Designing a minibinder for a Caulobacteraceae cupin

The starting design is a helical minibinder of 63 residues that lies across proline-rich loops of its target, a cupin domain-containing protein from Caulobacteraceae. Every structure and outcome here comes from computation, with no affinity measured.

Target: MIATRRIASMLIFNLGLALAATPVRAQNARAQSHRGFVTGADEDRTQAPTMLFGASRNTVKVSADDTEGRLSMFEYEGAVRGGPPLHVHDDQDEIFYVREGDYLFQLGDALHRLTAGDTIFLPRGVPHAFSQLSAAGRLVFMFTRAGDMEAFFRDQAAMGAGPPTPQAAQDLFSQHGMRIVGPPLPVE

Starting design: MKPKDFWGIWAIPPEHQKAFIKLIVKEYKKSGNEEFKEVFEIFEKQFEDKKKARKLFDKLLKE

The two are predicted to dock like this:
């Protein structure tokens, strides 16, 4: 028993170690989504977090590339009160989970106040918006289907820290599968 | 620029709110369209210091 295990270990160690030591490093992050992965609490899956309005960090936790477009998942660290205009996604359902802070959500014609631990489901074709009521907050959110939302946030961040022109803001939504249908919500 | 085009702007950091108010006033003065005053009222609800924002808006309208 001991001798058999020792001989088999030596043969496997010599051949297997040489083979195993090299191929894993040749695989990059894009090739590894089919095996599953961990995205850390402060990490972005794409290694390129966005700063929205120069103040609010937004990170990808599961990329559309990881799921062949079926889902994407983000975390938003809101550093400012307020939120997006009332809008509709053409082809994405959206889910928010409030990790921290106080939020007003509009879903269709209804208003809902959400706090830590609350979840809201926002179907495609239904107008929605949120407003961060607290000075700081954290939202985890996801889209199914993922659509073009990663590109939306990259383009939003590329507009810089100051407010965009109204036309640039309108174009941002329309170019990424959304329609603005009303104003943003109040912060009170 | 149409008043409703402003709807696409959100979550303005405090350091940029003054410049945003100036933009609304500029578009009002350019067009004479009173609906830009309604745009200000919508965004006034997003400012922490509403009195300061209203004061600035009224001052810029007079200039």
């Amino acid at each position: 028993m001991i001798a058999t295990r020792r001989i088999a270990s030596m043969l496997i160690f010599n051949l297997g170690l040489a083979l195993a030591a090299t191929p894993v490093r040749a695989q990059n992050a894009r090739a590894q989504s089919h095996r599953g992965f961990v995205t850390g609490a402060d990490e972005d899956r794409t290694q390129a977090p966005t700063m929205l309005f120069g103040a609010s960090r937004n990170t990808v936790k599961v990329s559309a590339d990881d799921t062949e477009g079926r889902l994407s998942m983000f975390e938003y660290e809101g550093a400012v009160r307020g939120g997006p205009p009332l809008h509709v996604h053409d082809d994405q359902d959206e889910i928010f989970y409030v990790r921290e802070g106080d939020y007003l959500f509009q879903l269709g014609d209804a208003l809902h106040r959400l706090t830590a631990g609350d979840t809201i489901f926002l179907p495609r074709g239904v107008p929605h918006a949120f407003s961060q009521l607290s000075a700081a907050g954290r939202l985890v959110f996801m889209f199914t289907r993922a659509g073009d939302m990663e590109a939306f946030f990259r383009d939003q961040a590329a507009m810089g820290a100051g407010p965009p022109t109204p036309q640039a803001a309108q174009d941002l939504f329309s170019q990424h599968g959304m329609r603005i249908v009303g104003p943003p919500l109040p912060v009170e | 620029m149409k008043p409703k085009d402003f709807w696409g702007i959100w979550a303005i950091p405090p350091e940029h709110q003054k410049a945003f108010i100036k933009l609304i006033v500029k578009e009002y003065k350019k067009s004479g369209n009173e609906e830009f005053k309604e745009v200000f009222e919508i965004f006034e609800k997003q400012f922490e210091d509403k009195k300061k924002a209203r004061k600035l808006f009224d001052k810029l309208l007079k200039e």

The binder's first helix sets Phe6 against target Pro166 and Trp7 along the strand from Ile180 to Pro183. In the following loop, Trp10 lies among target residues including Phe53, Pro84, Pro85 and Phe173. The second helix meets the target's loop around Pro163, and the third follows Pro183 to Val187.

Swaps are always in the binder, and the partners they touch belong to the target. Each variant is made from, and compared with, the parent sequence, meaning the best design so far.

Problem. Trp7 rests on the Ile180 to Pro183 strand, while neighbouring Gly8 grazes Pro85, Ala169, Gln170, Phe173 and Ile180. Would Trp7→Tyr with Gly8→Tyr improve on the parent sequence?

Solution. No, a large predicted setback, with no reliable pose. A smaller ring at 7 may cover the strand poorly, or a ring at 8 may not fit; the pair cannot separate these explanations.

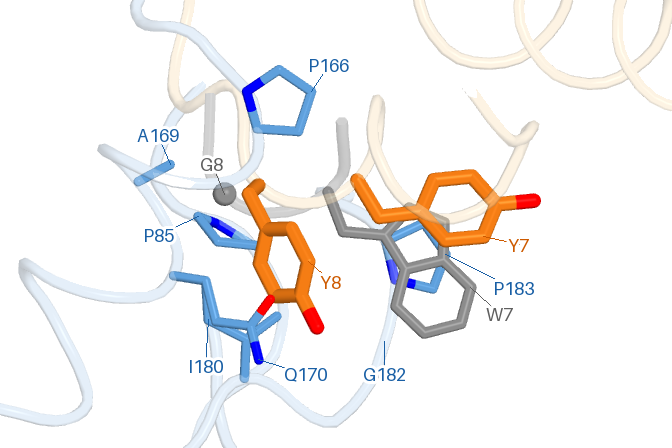
Trp7→Tyr and Gly8→Tyr near target Pro85, Gln170, Ile180 and Pro183, with old side chains gray, new ones orange and target residues blue. Dashes in these pictures mark polar contacts in a single prediction; the text follows the consensus of the predictions, so the two can differ.

Problem. In the binder's loops, Ile12 and Phe47 have no lasting partner, and Glu48 brushes Arg81. Are Ile12→Gly, Phe47→Tyr and Glu48→Asp together harmful or helpful?

Solution. Helpful, the prediction says, and all three enter the parent sequence. Asp48 forms a salt bridge with Arg81, Gly12 skims Phe53, and Tyr47 stays free, while binder Lys4 loses its backbone hydrogen bond to Gln170. The shorter acid may place its charge better, though no swap is tested alone.

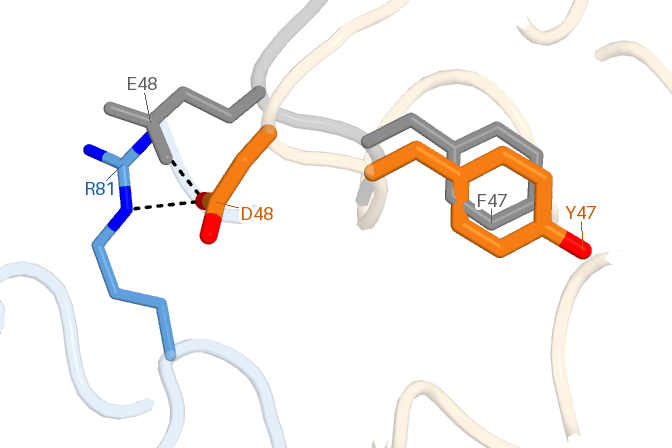
Glu48→Asp and Phe47→Tyr with target Arg81.

Problem. Phe6 leans on Pro166, and Trp10 on Phe53, Gly83 to Pro85, Gln156 and Phe173. Does Phe6→Tyr with Trp10→Phe raise binding?

Solution. It doesn't; predicted binding is flat. Tyr6 keeps Pro166, while Phe10 reaches only Phe53 and Gly82 to Pro84. Gains elsewhere, including a hydrogen bond from binder Asp5 to Gln170, may offset the smaller ring and lost second-helix contacts.

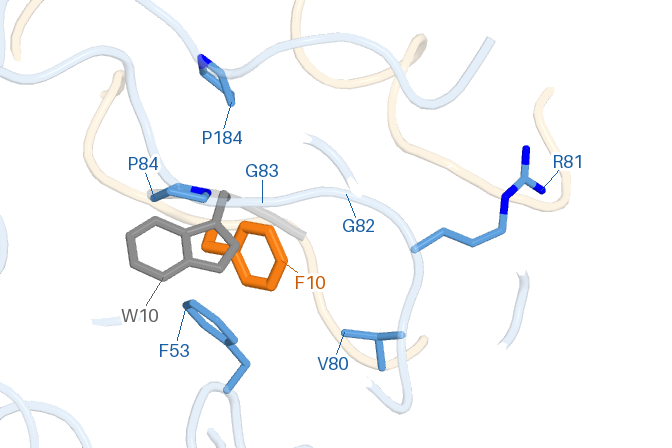
Trp10→Phe beside target Phe53, Gly82, Gly83 and Pro84.

Problem. Pro13 grazes Phe53, and His16 sits against Gly162 and Pro163. Gln46, in the third helix, touches Pro184 and hydrogen-bonds to the Leu185 backbone. What verdict would you give Pro13→Ile, His16→Tyr and Gln46→Met?

Solution. Strongly unfavourable; predicted binding falls and no convincing pose emerges. Removing proline may loosen the binder's loop, and methionine cannot replace glutamine's side-chain hydrogen bonding, but the cause is unresolved.

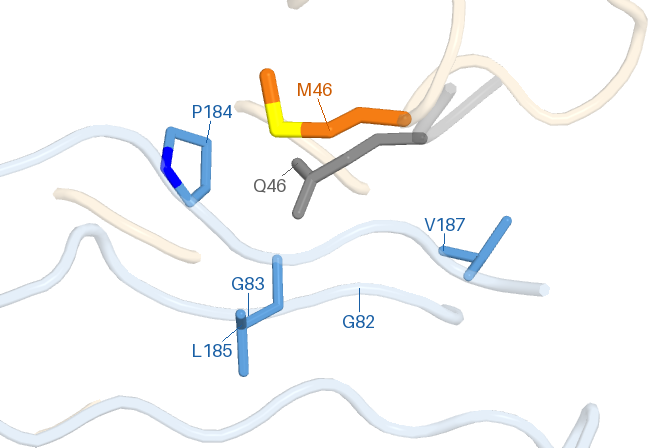
Gln46→Met overlaid on the parent's pose, near target Pro184, Leu185 and Val187.

Problem. Asp5, in the first helix, only skims Pro166 and Gln170. If the budget covers only variants that improve binding, does Asp5→Trp qualify?

Solution. It doesn't; predicted binding drops sharply, leaving no dependable pose. This lone swap trades a small acid for a bulky ring, which may disturb how the helix seats.

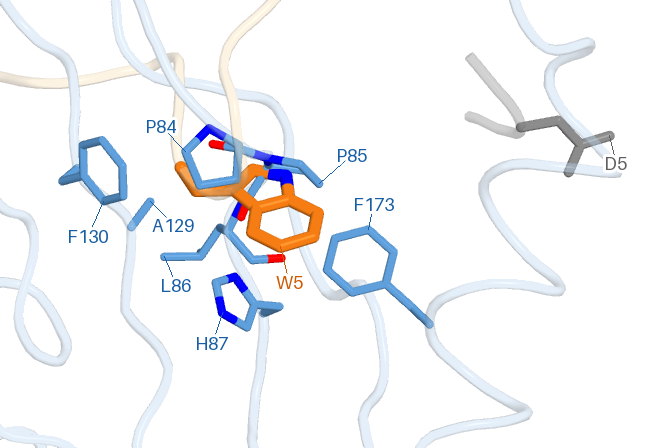
Asp5→Trp overlaid on the parent's pose, near target Pro84, Pro85, His87 and Phe173.

Problem. Gly8 lies lightly against Pro85, Ala169, Gln170 and Ile180. Is the Gly8→Ile version a better binder than the parent sequence?

Solution. No, it is predicted to be poorer. Ile8 presses on all of these and on Pro166, but binder Ile9 loses Pro166. A branched side chain probably crowds a spot where glycine allows a close approach, so added contact need not mean a better fit.

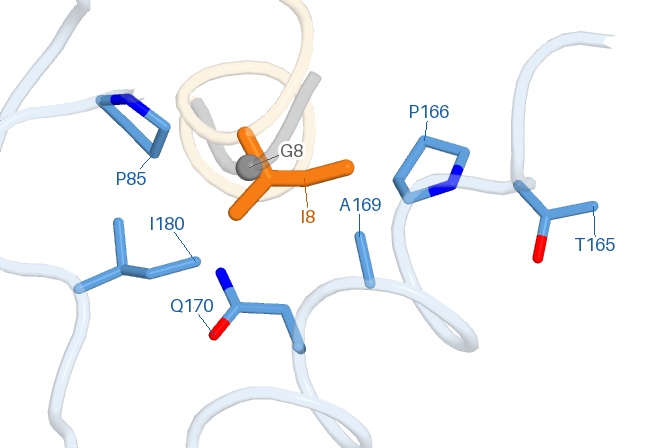
Gly8→Ile among target Pro85, Pro166, Ala169, Gln170 and Ile180.

Problem. In the second helix, His16 touches Gly162 and Pro163, and Ala19 touches Pro163. Would changing to His16→Gly with Ala19→Asn improve our design?

Solution. No, the model calls it a lateral change. Neither new residue holds a contact, while binder Pro13 picks up Ala161. The lost contacts seem to be modest or replaceable.

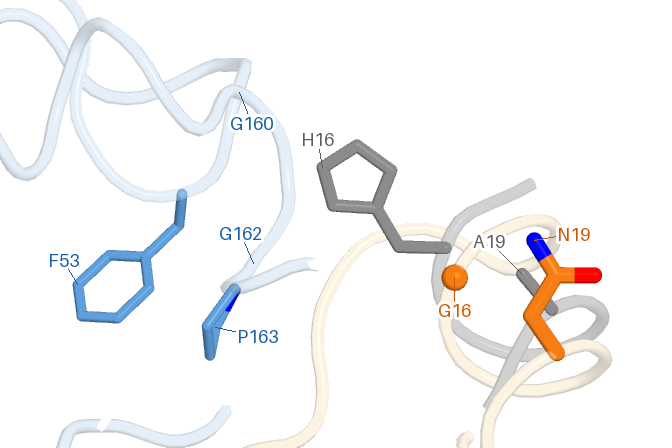
His16→Gly and Ala19→Asn near target Gly162 and Pro163.

Problem. Loop residue Ala11 brushes Phe53 and Arg81, His16 meets Gly162 and Pro163, and Phe20 covers Pro163 and Pro164. Do Ala11→Leu, His16→Tyr and Phe20→Tyr help or harm?

Solution. Neither, by prediction. Leu11 finds no stable partner. Both tyrosines keep the old packing and add hydrogen bonds, Tyr16 to the Ala161 backbone and Tyr20 to that of Pro164. Such bonds may merely replace ones made with water.

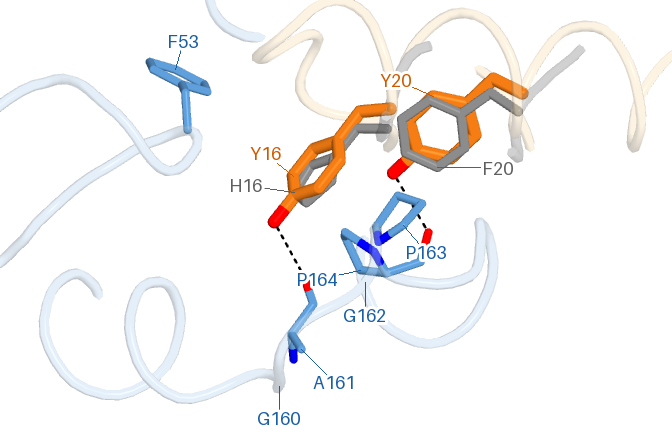
His16→Tyr and Phe20→Tyr along target Ala161 to Pro164.

Problem. Phe6 and Ile9 both rest on Pro166, and His16 on Gly162 and Pro163. Can you say whether Phe6→Leu, Ile9→Tyr and His16→Glu raise binding?

Solution. They don't; they lower predicted binding, and the pose is uncertain. Aromatic rings stack well on proline, so losing Phe6 while enlarging position 9 may spoil the fit around Pro166. The new charge at 16 could also contribute.

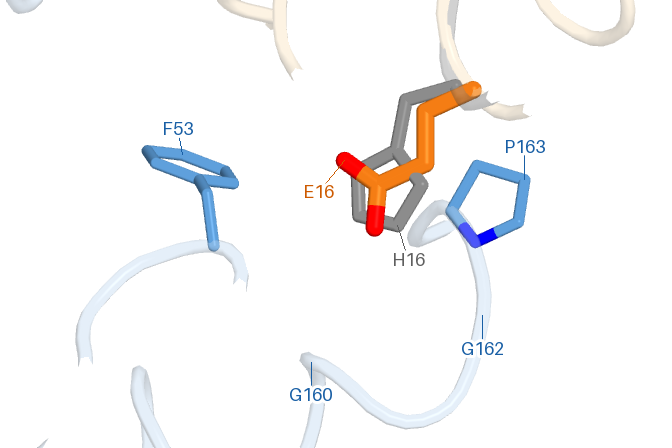
His16→Glu overlaid on the parent's pose, near target Gly162 and Pro163.

Problem. Phe6 contacts Pro166, Ile42 in the third helix covers Pro183 and Pro184, and Lys50 in the fourth pairs with Glu188. How would you judge Phe6→Tyr, Ile42→Lys and Lys50→Ile?

Solution. Unfavourable; computed binding goes down, with no settled pose. Tyr6 was tolerated in an earlier combination, so suspicion falls on putting a charge against the prolines or removing the salt bridge.

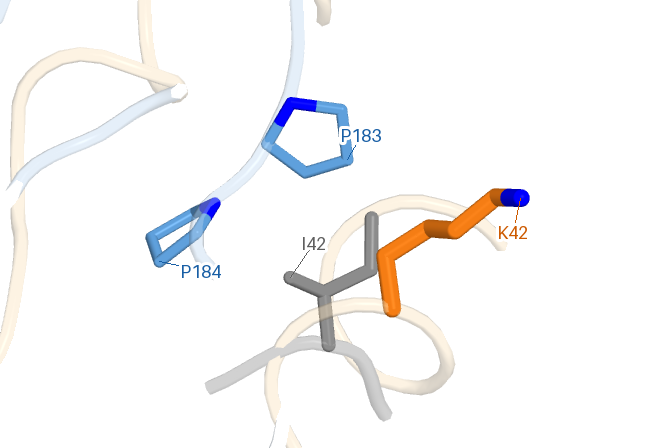
Ile42→Lys beside target Pro183 and Pro184.

Problem. Trp7 spans Ile180 to Pro183, Pro13 skims Phe53, and His16 meets Gly162 and Pro163. Do Trp7→Phe, Pro13→Phe and His16→Leu earn a place in a budget reserved for improvements?

Solution. They don't; predicted binding falls steeply, and no trustworthy pose remains. Both variants that shrink Trp7 fare badly, as do both that replace Pro13. Each residue may matter, but neither is changed alone.

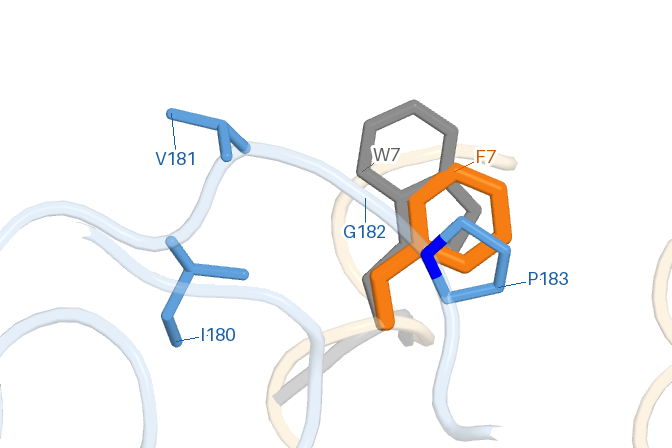
Trp7→Phe against target Ile180 to Pro183.

Problem. Gln46 touches Pro184 and bonds to the Leu185 backbone, while Tyr47 has no regular partner. Do Gln46→Ser and Tyr47→Asn make a better binder than the parent sequence?

Solution. Yes, a better one by prediction, and both are carried forward. Ser46 keeps Pro184 without the hydrogen bond, and Asn47 grazes Val187. Binder Asp48 now packs against Arg81 and Pro13 gains Ala161, while Trp10 loses Pro84 and Lys45 loses Pro186. Smaller side chains may let the binder resettle, though the contacts give no clear explanation.

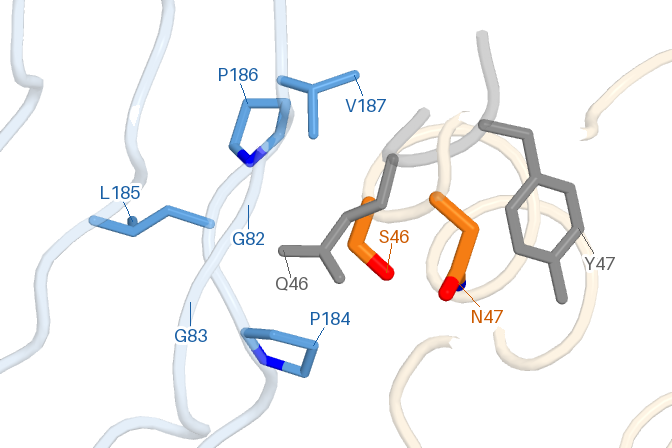
Gln46→Ser and Tyr47→Asn near target Pro184 to Val187.

Problem. Ala11 now brushes Ala161, and His16 lightly touches Met159, Gly162 and Pro163. Would trading the parent sequence for Ala11→Asn with His16→Tyr be an improvement?

Solution. No, a major predicted setback, without a credible pose. Tyr16 was tolerated before, which suggests that polar Asn11 is the trouble, although the parent has since changed.

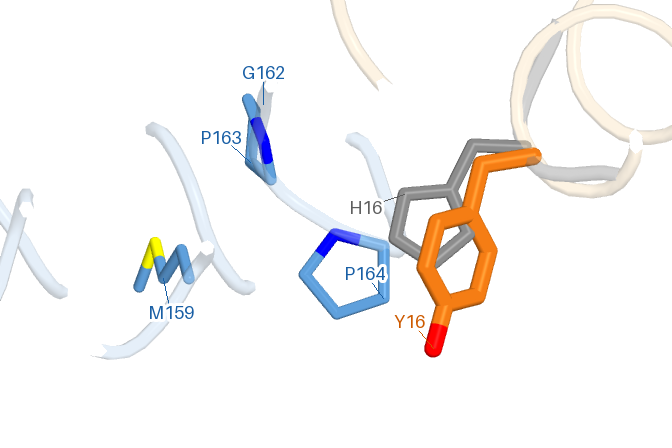
His16→Tyr overlaid on the parent's pose, near target Met159 and Gly162 to Pro164.

Problem. Ala19, in the second helix, currently has no lasting target contact. Is Ala19→Glu harmful or helpful?

Solution. Neither, as modelled. Glu19 also finds no partner, and its charge probably stays in water.

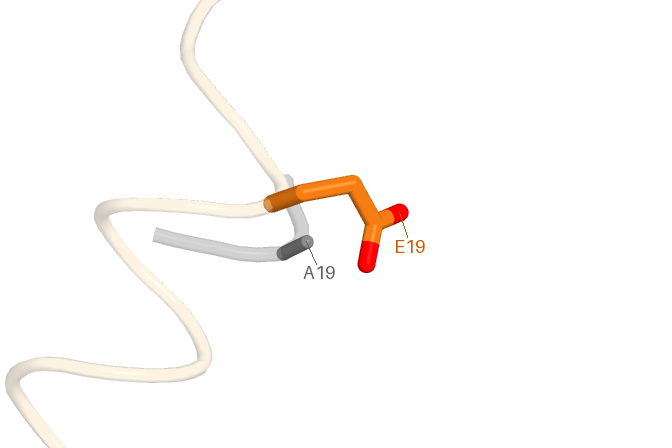
Ala19→Glu, with no target residue close enough to be drawn.

Problem. Ala11, in the loop after the first helix, just reaches Ala161. Does Ala11→Met raise binding?

Solution. It does in the prediction, and the swap is kept. Met11 nestles among Phe53, Pro84, Pro85, Gln156, Met159, Leu172 and Phe173, with a backbone hydrogen bond to Gln156. Binder Pro13 shifts from Ala161 to Gly160. Methionine's long, flexible, nonpolar chain probably suits this largely hydrophobic pocket, much of which Trp10 originally touched. Leucine, in an earlier combination, did not engage it.

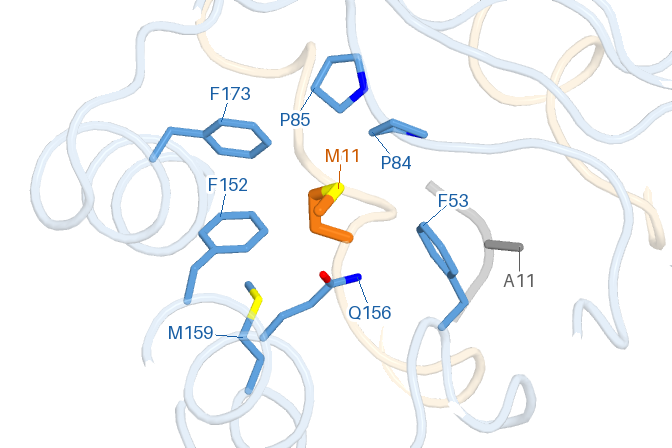
Ala11→Met, with the old binder overlaid on the new pose, among target Phe53, Pro84, Pro85, Gln156, Met159 and Phe173.

This variant is the best overall, with a confidently modelled interface and a far better predicted standing than the start. It carries Ala11→Met, Ile12→Gly, Gln46→Ser, Phe47→Asn and Glu48→Asp.

Final design: MKPKDFWGIWMGPPEHQKAFIKLIVKEYKKSGNEEFKEVFEIFEKSNDDKKKARKLFDKLLKE

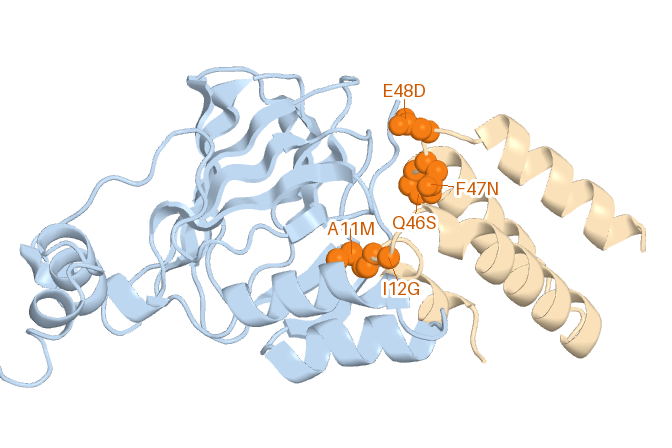
The final complex, with the target pale blue, the binder pale orange and side chains that differ from the start as orange spheres.

What does this target want? The predictions favour a flexible hydrophobe at binder position 11, in the pocket lined by target Phe53, Met159 and Phe173; methionine there is the only gain isolated to one swap. They favour keeping Trp7 along Ile180 to Pro183 and covering the target's prolines with nonpolar side chains: Phe6 and Ile9 on Pro166, Phe20 on Pro164 to Pro166, Ile42 on Pro183 and Pro184, and Trp10, now on Pro184. Asp48 facing Arg81, Gly12 and small polar residues at 46 and 47 are favoured as parts of combinations. Position 19 appears tolerant, and 16 sometimes so.

The predictions argue against bulk at binder positions 5 and 8. More tentatively, they discourage replacing Pro13, putting a charge at 42 or placing a polar side chain at 11.